Client: What surface does this minibinder cover on its target, a two-component system response regulator from Nitrospira?

Consultant: It covers a helical face with exposed hydrophobic side chains and arginines, along with neighbouring loops and an acidic cluster. All structures and outcomes here are computed rather than measured, so a change in binding reflects how a structure prediction model rates that variant's interface.

Client: The target sequence is: MKHTVLVVEDEQDTADLLKRVLEREGFSVLQAKDGRQASALIGTVRPPSLVLLDLVVPYVSGPEVLKLLRHHPDWKNIPVIVVSADNYEPDIQRALSEGATAYVTKQKGSVGLLQAIKRLLAAAPAQGQMVAKVASAAPRKGRVSMRRRLQSNQRKKRAA

The starting binder is: MTKEELREKLAETAREAKRAEDAPRELIKFADFLLMLIGEETSEEDLREALRTLERQRRARRAQ

Predicted starting complex, target first:
Amino acid sequence: MKHTVLVVEDEQDTADLLKRVLEREGFSVLQAKDGRQASALIGTVRPPSLVLLDLVVPYVSGPEVLKLLRHHPDWKNIPVIVVSADNYEPDIQRALSEGATAYVTKQKGSVGLLQAIKRLLAAAPAQGQMVAKVASAAPRKGRVSMRRRLQSNQRKKRAA
Amino acid sequence: MTKEELREKLAETAREAKRAEDAPRELIKFADFLLMLIGEETSEEDLREALRTLERQRRARRAQ
């Protein structure tokens, strides 16, 4: 069975190369060039096997797309890999707490993007996070009582 | 050349492209992606295409 990967990425050359790399590995690729396109696909097309999500995309942000994914009855269990050049621990923890399955960065020693995709799609149980190495590097950040502000800011009502 | 040498050249070229003070956002994003993608699993064909794309973006910038 051929897996479909949804790629949410606004930089065209990046999206093109990622599509070619994934197709060489035997995946079908569905692309969204921004958060508005990504939002429109959720619930409209057959759910993909995995989502690659850039946090910084126009219109609807990556974190908002992630929220929409997790609140959709047919997409809520799809693995989501957040891909980012940023390794700021608070952003990593926020993405994981909001439902990202893995967070891939260019940090030394991190699991590569293709390896992360293959591991998540190998029918492994959805029990581990691919960013355990990064999460262990900064586990103490959640001690600053910021959860009320985070929850109240974006959870009231979303038209998406 | 060897696949390993190609990976090294691509990584070095991507880092150089990012360091230019006037590097456009698109080039920086592509370079960052390459640095996250390049690994033992990346095929030689994909590495060559990535290098061509990186050089094309850099050349288009010089034409400005």

What does the binder replacement Ser43Ala do?

Consultant: Ser43, in a loop, hydrogen-bonds to target Arg24. The replacement is predicted to boost binding, so this candidate becomes the current lead. Alanine rests against Arg24, suggesting that a small nonpolar contact serves better here than the hydrogen bond.

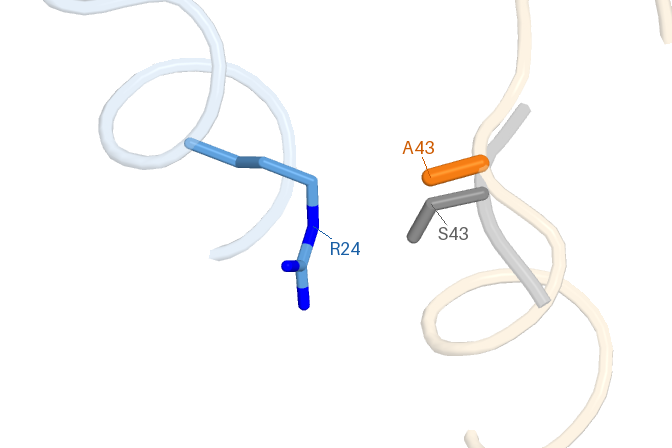
Ser43Ala beside target Arg24, with the old side chain gray, the new one orange and the target blue. Only one of the repeated predictions is pictured each time, with dashes for its possible hydrogen bonds; the text goes by what most predictions agree on, which may be fewer bonds.

Client: What about adding Lys18Arg, Lys29Ser and Asp46Ile?

Consultant: Lys18, in helix 1, lies near target Lys106. Lys29, in helix 2, forms salt bridges with the target's acidic cluster of Glu9, Asp10 and Asp54. Asp46, in helix 3, pairs with target Arg24. This candidate is predicted to bind far worse, and the model cannot place it reliably. Losing both sets of charge pairs is a plausible cause.

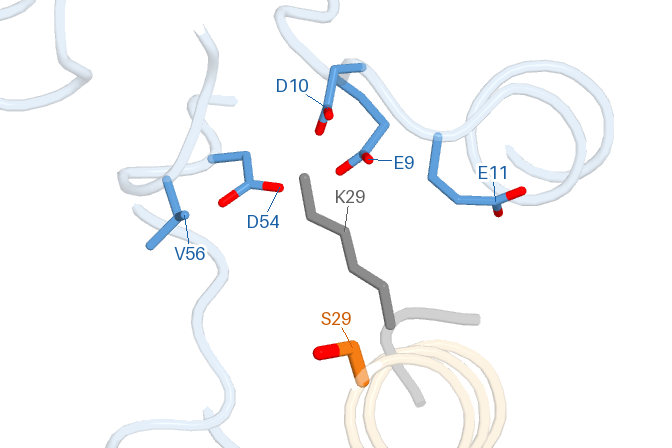
Lys29Ser overlaid on the earlier pose, near target Glu9, Asp10 and Asp54.

Client: And Asp46Asn alone?

Consultant: Besides its salt bridge to target Arg24, Asp46 touches target Arg20 and Val21. The replacement is predicted to weaken binding greatly. Asparagine keeps only the Val21 contact, although binder Glu40 gains contacts elsewhere. Since the side chain hardly changes size, the negative charge is probably what matters beside these arginines.

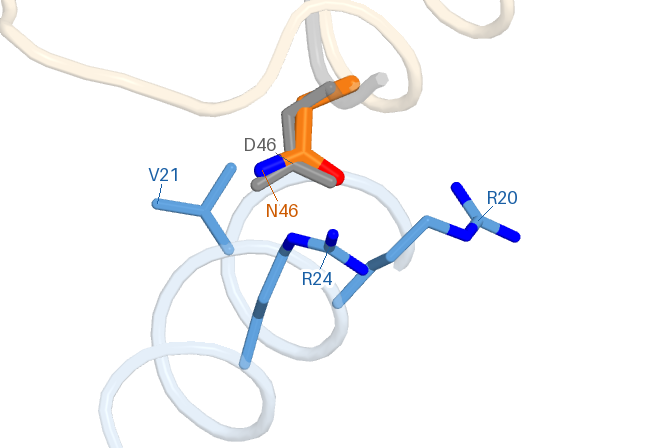
Asp46Asn with target Arg20, Val21 and Arg24.

Client: How does Asp46Tyr compare with the current lead?

Consultant: It replaces the same partner of target Arg24 and is far less likely to bind, by the model. No dependable pose emerges. Tyrosine adds bulk, but like asparagine it lacks the charge, which may be explanation enough.

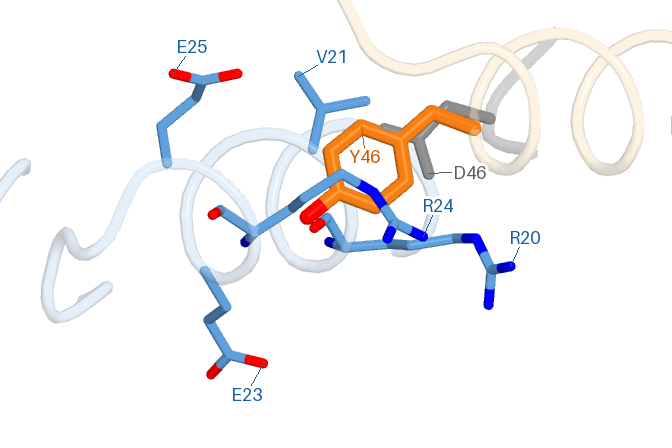
Asp46Tyr overlaid on the earlier pose, near target Arg20, Val21 and Arg24.

Client: What happens with Lys29Met, Phe30Asn, Met36Ser and Glu49Trp?

Consultant: Lys29 engages the acidic cluster, Phe30 covers target Asp13, Thr14 and Leu17, Met36 sits against target Val83 and Lys106, and Glu49 meets target Arg20. Together the replacements are predicted to diminish binding sharply. The placement is uncertain, but shedding two hydrophobic side chains and the lysine's charge likely undermines helix 2's hold.

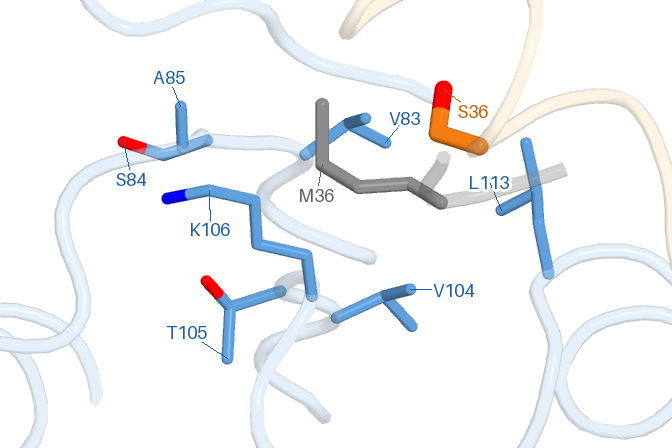
Met36Ser overlaid on the earlier pose, near target Val83, Lys106 and Leu113.

Client: And Lys29Asp, Asp32Leu, Phe33Asp and Met36Ile?

Consultant: Between Lys29 and Met36, whose contacts I just described, Asp32 touches target Ala85 and Phe33 lies on target Thr14, Leu17 and Leu18. The candidate is predicted to bind much worse, with no trustworthy pose. One new aspartate would face acids and the other leucines, both presumably unfavorable, though neither is isolated here.

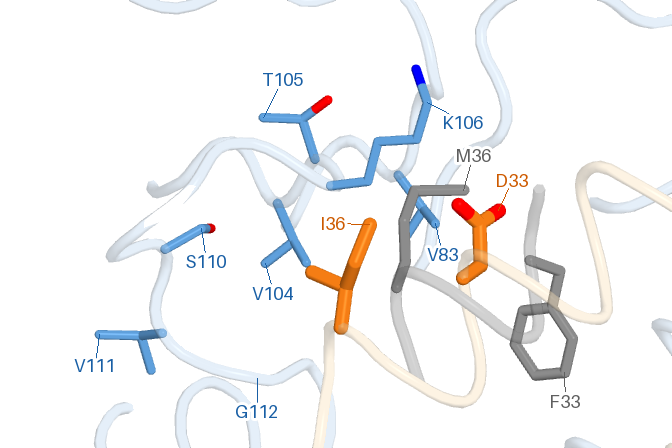
Met36Ile and Phe33Asp overlaid on the earlier pose, near target Val83, Val104 and Lys106.

Client: What of Lys29Arg, Phe30Thr, Leu35Asn and Leu37Ile?

Consultant: On the target, the original residues contact the acidic cluster, the patch around Thr14, Lys106, and Leu17 with Val21, respectively. This set is predicted to weaken binding substantially. Arg29 keeps the salt bridges and Ile37 meets target Leu17 and Leu18, but Thr30 only grazes the surface and Asn35 makes no lasting contact. Keeping the charge apparently cannot make up for the altered packing.

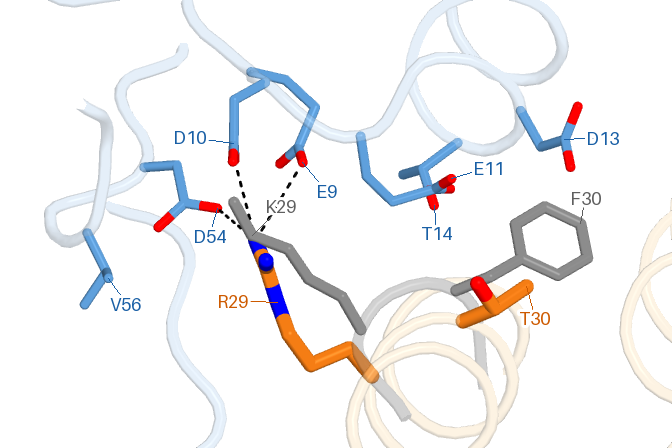
Lys29Arg and Phe30Thr with target Glu9, Asp10, Thr14 and Asp54.

Client: Does Gln57Glu change anything?

Consultant: Gln57, in helix 3, hydrogen-bonds to target Asp13. Predicted binding is about the same, so the current lead stays. Glutamate still touches Asp13 despite their like charges, perhaps because water screens the repulsion there.

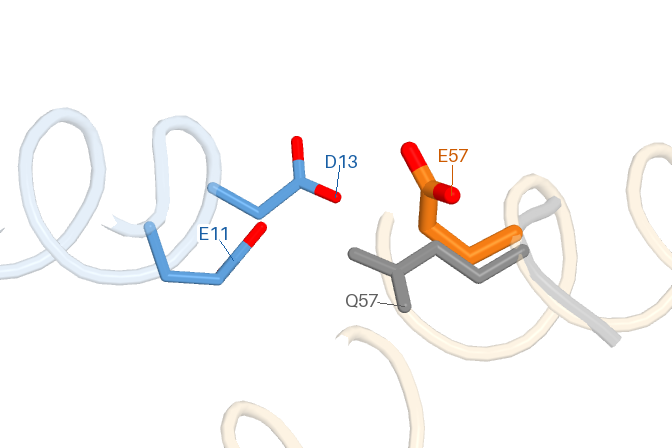
Gln57Glu with target Glu11 and Asp13.

Client: How about Lys29Thr, Leu37Arg, Glu41Asp and Arg56Ala?

Consultant: Lys29 pairs with the acidic cluster, Leu37 rests on target Leu17 and Val21, Glu41 skims target Leu114, and Arg56 pairs with target Asp13. By the model, this candidate is much less likely to bind, and its position is unresolved. It removes salt bridges and puts a charge at a hydrophobic contact, either of which could be responsible.

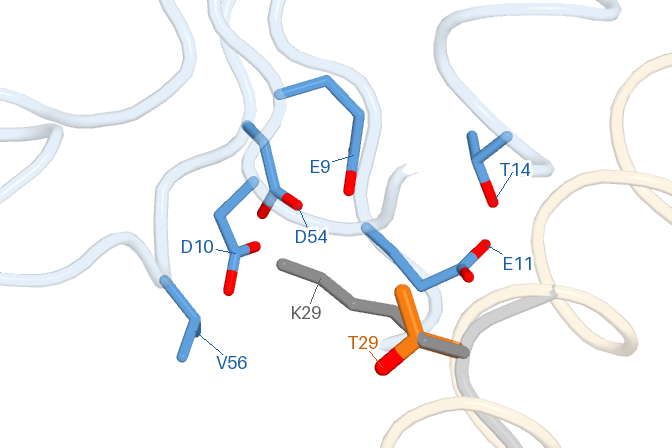
Lys29Thr overlaid on the earlier pose, near target Glu9, Asp10 and Asp54.

Client: What does the charge reversal Glu49Lys do?

Consultant: Glu49, in helix 3, lies against target Arg20. Predicted binding is essentially unchanged, and the replacement is not kept. Lysine makes the same contact, which suggests it depends more on the side chain's carbon portion than on charge.

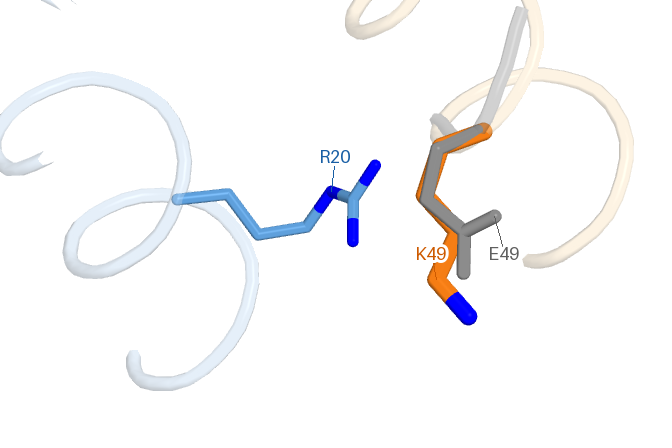
Glu49Lys beside target Arg20.

Client: And Asp32Glu, Gly39Gln, Thr42Val and Arg61Phe together?

Consultant: Only Asp32 has a steady contact beforehand, with target Ala85. The combination is predicted to strengthen binding, and all four replacements enter the current lead. Glu32 still meets Ala85, Gln39 brushes target Lys106 and Gln107, Val42 brushes target Val21 and Leu114, and Phe61 has no stable partner. Binder Glu40 now hydrogen-bonds to the backbone of target Leu113 and Leu114. A better-seated loop may explain the gain, but no single replacement can be credited.

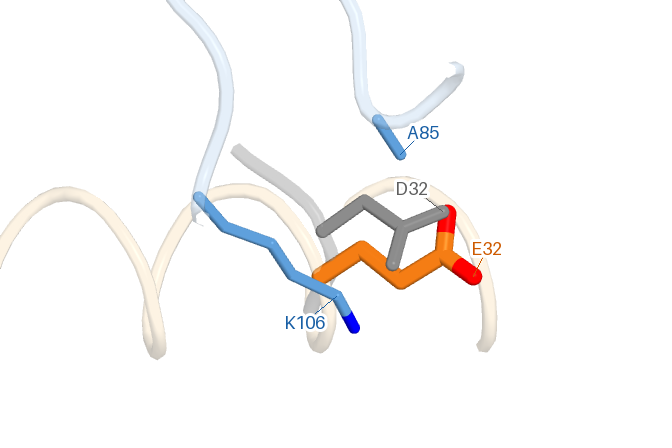
Asp32Glu with target Ala85 and Lys106.

Client: From there, what about Lys29Gly, Phe30Tyr, Phe33Trp and Leu34Ile?

Consultant: Lys29 holds the acidic cluster, both phenylalanines cover target Thr14 and Leu17, and Leu34 just reaches that leucine. The candidate is predicted to bind worse. Tyr30 and Ile34 keep similar contacts, while Trp33 leaves Leu17 and extends to target Val83, Lys106 and Leu113. Gly29 loses the salt bridges, which probably outweighs anything the larger ring offers.

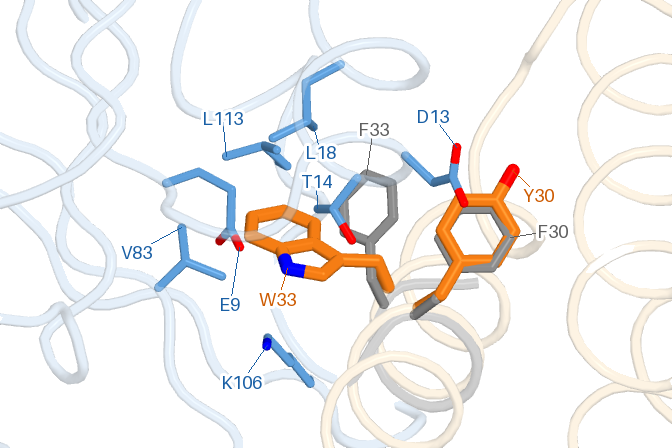
Phe33Trp and Phe30Tyr with target Thr14, Leu18, Val83 and Lys106.

Client: And Phe30Tyr, Phe33Tyr, Gln39Gly and Glu40Asp?

Consultant: The rings start on that same patch, Gln39 lightly touches target Lys106, and Glu40 bonds to the target backbone. These replacements are predicted to diminish binding. Tyr30 and Asp40 preserve most contacts, Gly39 loses contact, and Tyr33 gives up target Leu17 while hydrogen-bonding to target Glu9 and Asp54. Burying a hydroxyl may cost more than those bonds return, or glycine may loosen the helix end.

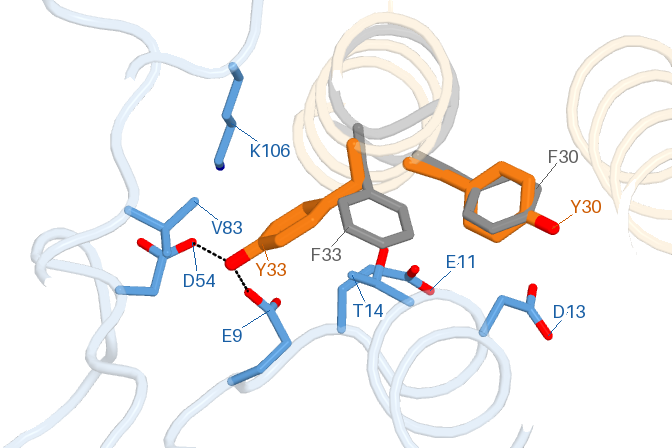
Phe33Tyr and Phe30Tyr with target Glu9, Thr14 and Asp54.

Client: How do Lys18Gln, Asp46Ala and Ala50Leu fare?

Consultant: Lys18 is near target Lys106, Asp46 pairs with target Arg24, and Ala50 touches target Leu17. The candidate is predicted to bind far worse and has no reliable placement. That fits the other losses of Asp46's charge, although crowding by Leu50 could contribute.

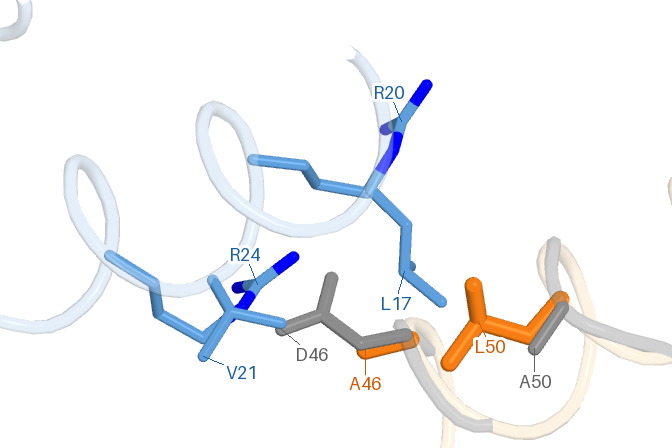
Asp46Ala and Ala50Leu overlaid on the earlier pose, near target Leu17, Arg20 and Arg24.

Client: What about Thr53Ile?

Consultant: Thr53, in helix 3, sits against target Asp13. Predicted binding stays roughly level, so threonine remains. Isoleucine keeps the contact, while binder Ala50 loses target Leu17. An acidic neighbour presumably offers little reward for extra hydrophobic bulk.

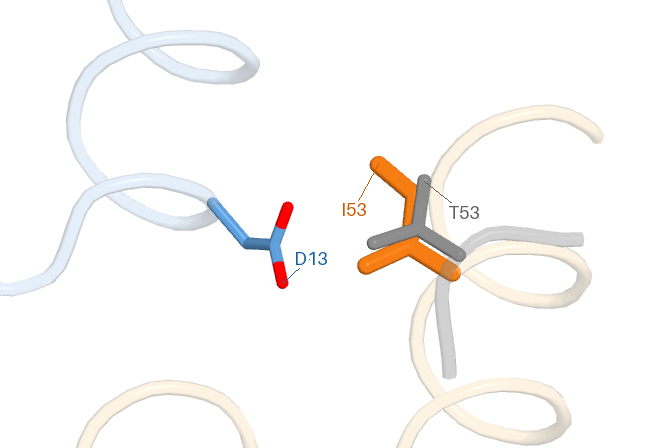
Thr53Ile beside target Asp13.

Client: And Pro24Glu, Arg25Lys, Glu32Ala and Glu45Ala?

Consultant: Pro24 is a loop residue without a steady target partner, while the others contact target Asp10, Ala85 and Arg24, respectively, Arg25 and Glu45 through salt bridges. The set is predicted to weaken binding severely. With no credible pose, I can only suggest lost charge pairing or a loop loosened by removing proline.

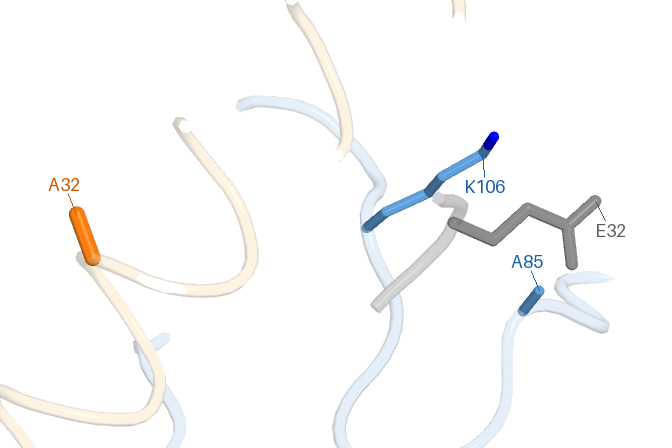
Glu32Ala overlaid on the earlier pose, near target Ala85 and Lys106.

Client: What follows from Thr13Ala, Asp22Gly and Leu34Ala?

Consultant: Thr13, in helix 1, and Asp22, in a loop, make no stable target contact, and Leu34 only grazes target Leu17. This candidate is predicted to bind better and becomes the current lead. None of the new residues holds the target, and binder Glu49 gains a contact with Leu17 as binder Ala50 loses one. The contacts do not explain the improvement.

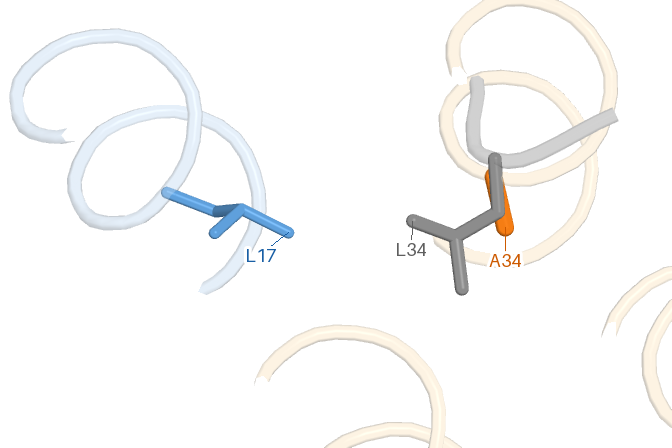
Leu34Ala near target Leu17.

Client: What does Glu45Tyr do?

Consultant: Glu45, in helix 3, forms a salt bridge with target Arg24. Predicted binding hardly moves, and the current lead stands. Tyrosine scarcely reaches Arg24, and binder Glu49 loses its packing. This bridge seems dispensable, possibly because Asp46 pairs with the same arginine.

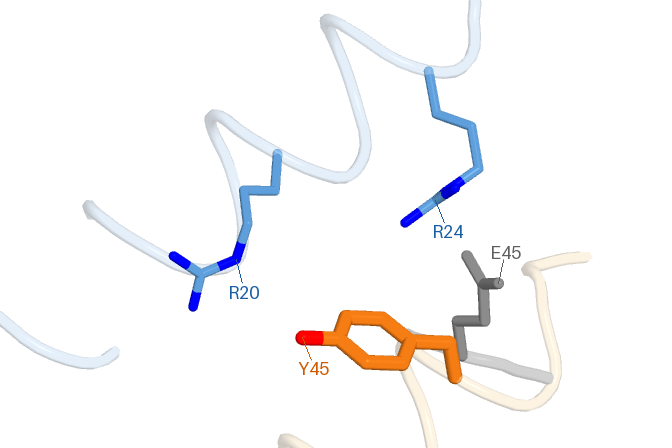
Glu45Tyr with target Arg20 and Arg24.

Client: Which design is best overall?

Consultant: It carries Ser43Ala, Asp32Glu, Gly39Gln, Thr42Val, Arg61Phe, Thr13Ala, Asp22Gly and Leu34Ala. It is predicted to bind far better than the start, with a confidently modelled interface. Its sequence is: MTKEELREKLAEAAREAKRAEGAPRELIKFAEFALMLIQEEVAEEDLREALRTLERQRRAFRAQ

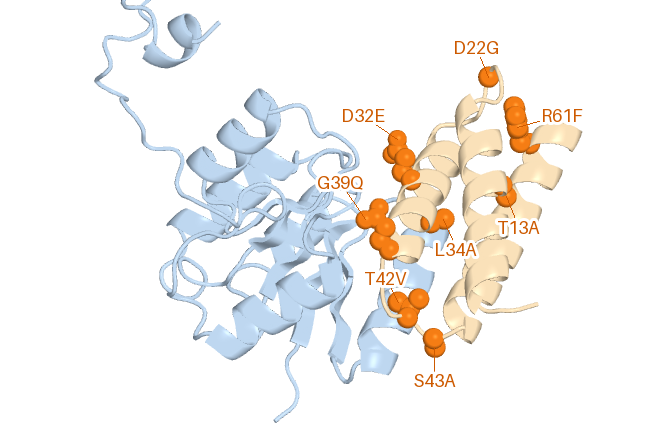
The final complex, with the target pale blue, the binder pale orange and side chains that differ from the start as orange spheres.

Client: So what does this target want from a binder?

Consultant: The predictions favor a hydrophobic centre flanked by complementary charges. The clearest case is a negative side chain at binder position 46, facing target Arg20 and Arg24. They also favor a positive one at position 29, facing the acidic cluster, though that position only changes alongside others.

In the centre, the favored design keeps Phe30, Phe33 and Leu37 around target Leu17, and Met36 on target Val83. Nearby, small Ala43 suits target Arg24, while Gln39 and Glu40 hydrogen-bond to the target backbone. Binder positions 45, 49, 53 and 57 each tolerate the replacement examined, without predicted gain.

The predictions argue against neutralizing Asp46 and, less directly, against removing Lys29's charge or putting small polar or charged side chains at helix 2's hydrophobic contacts.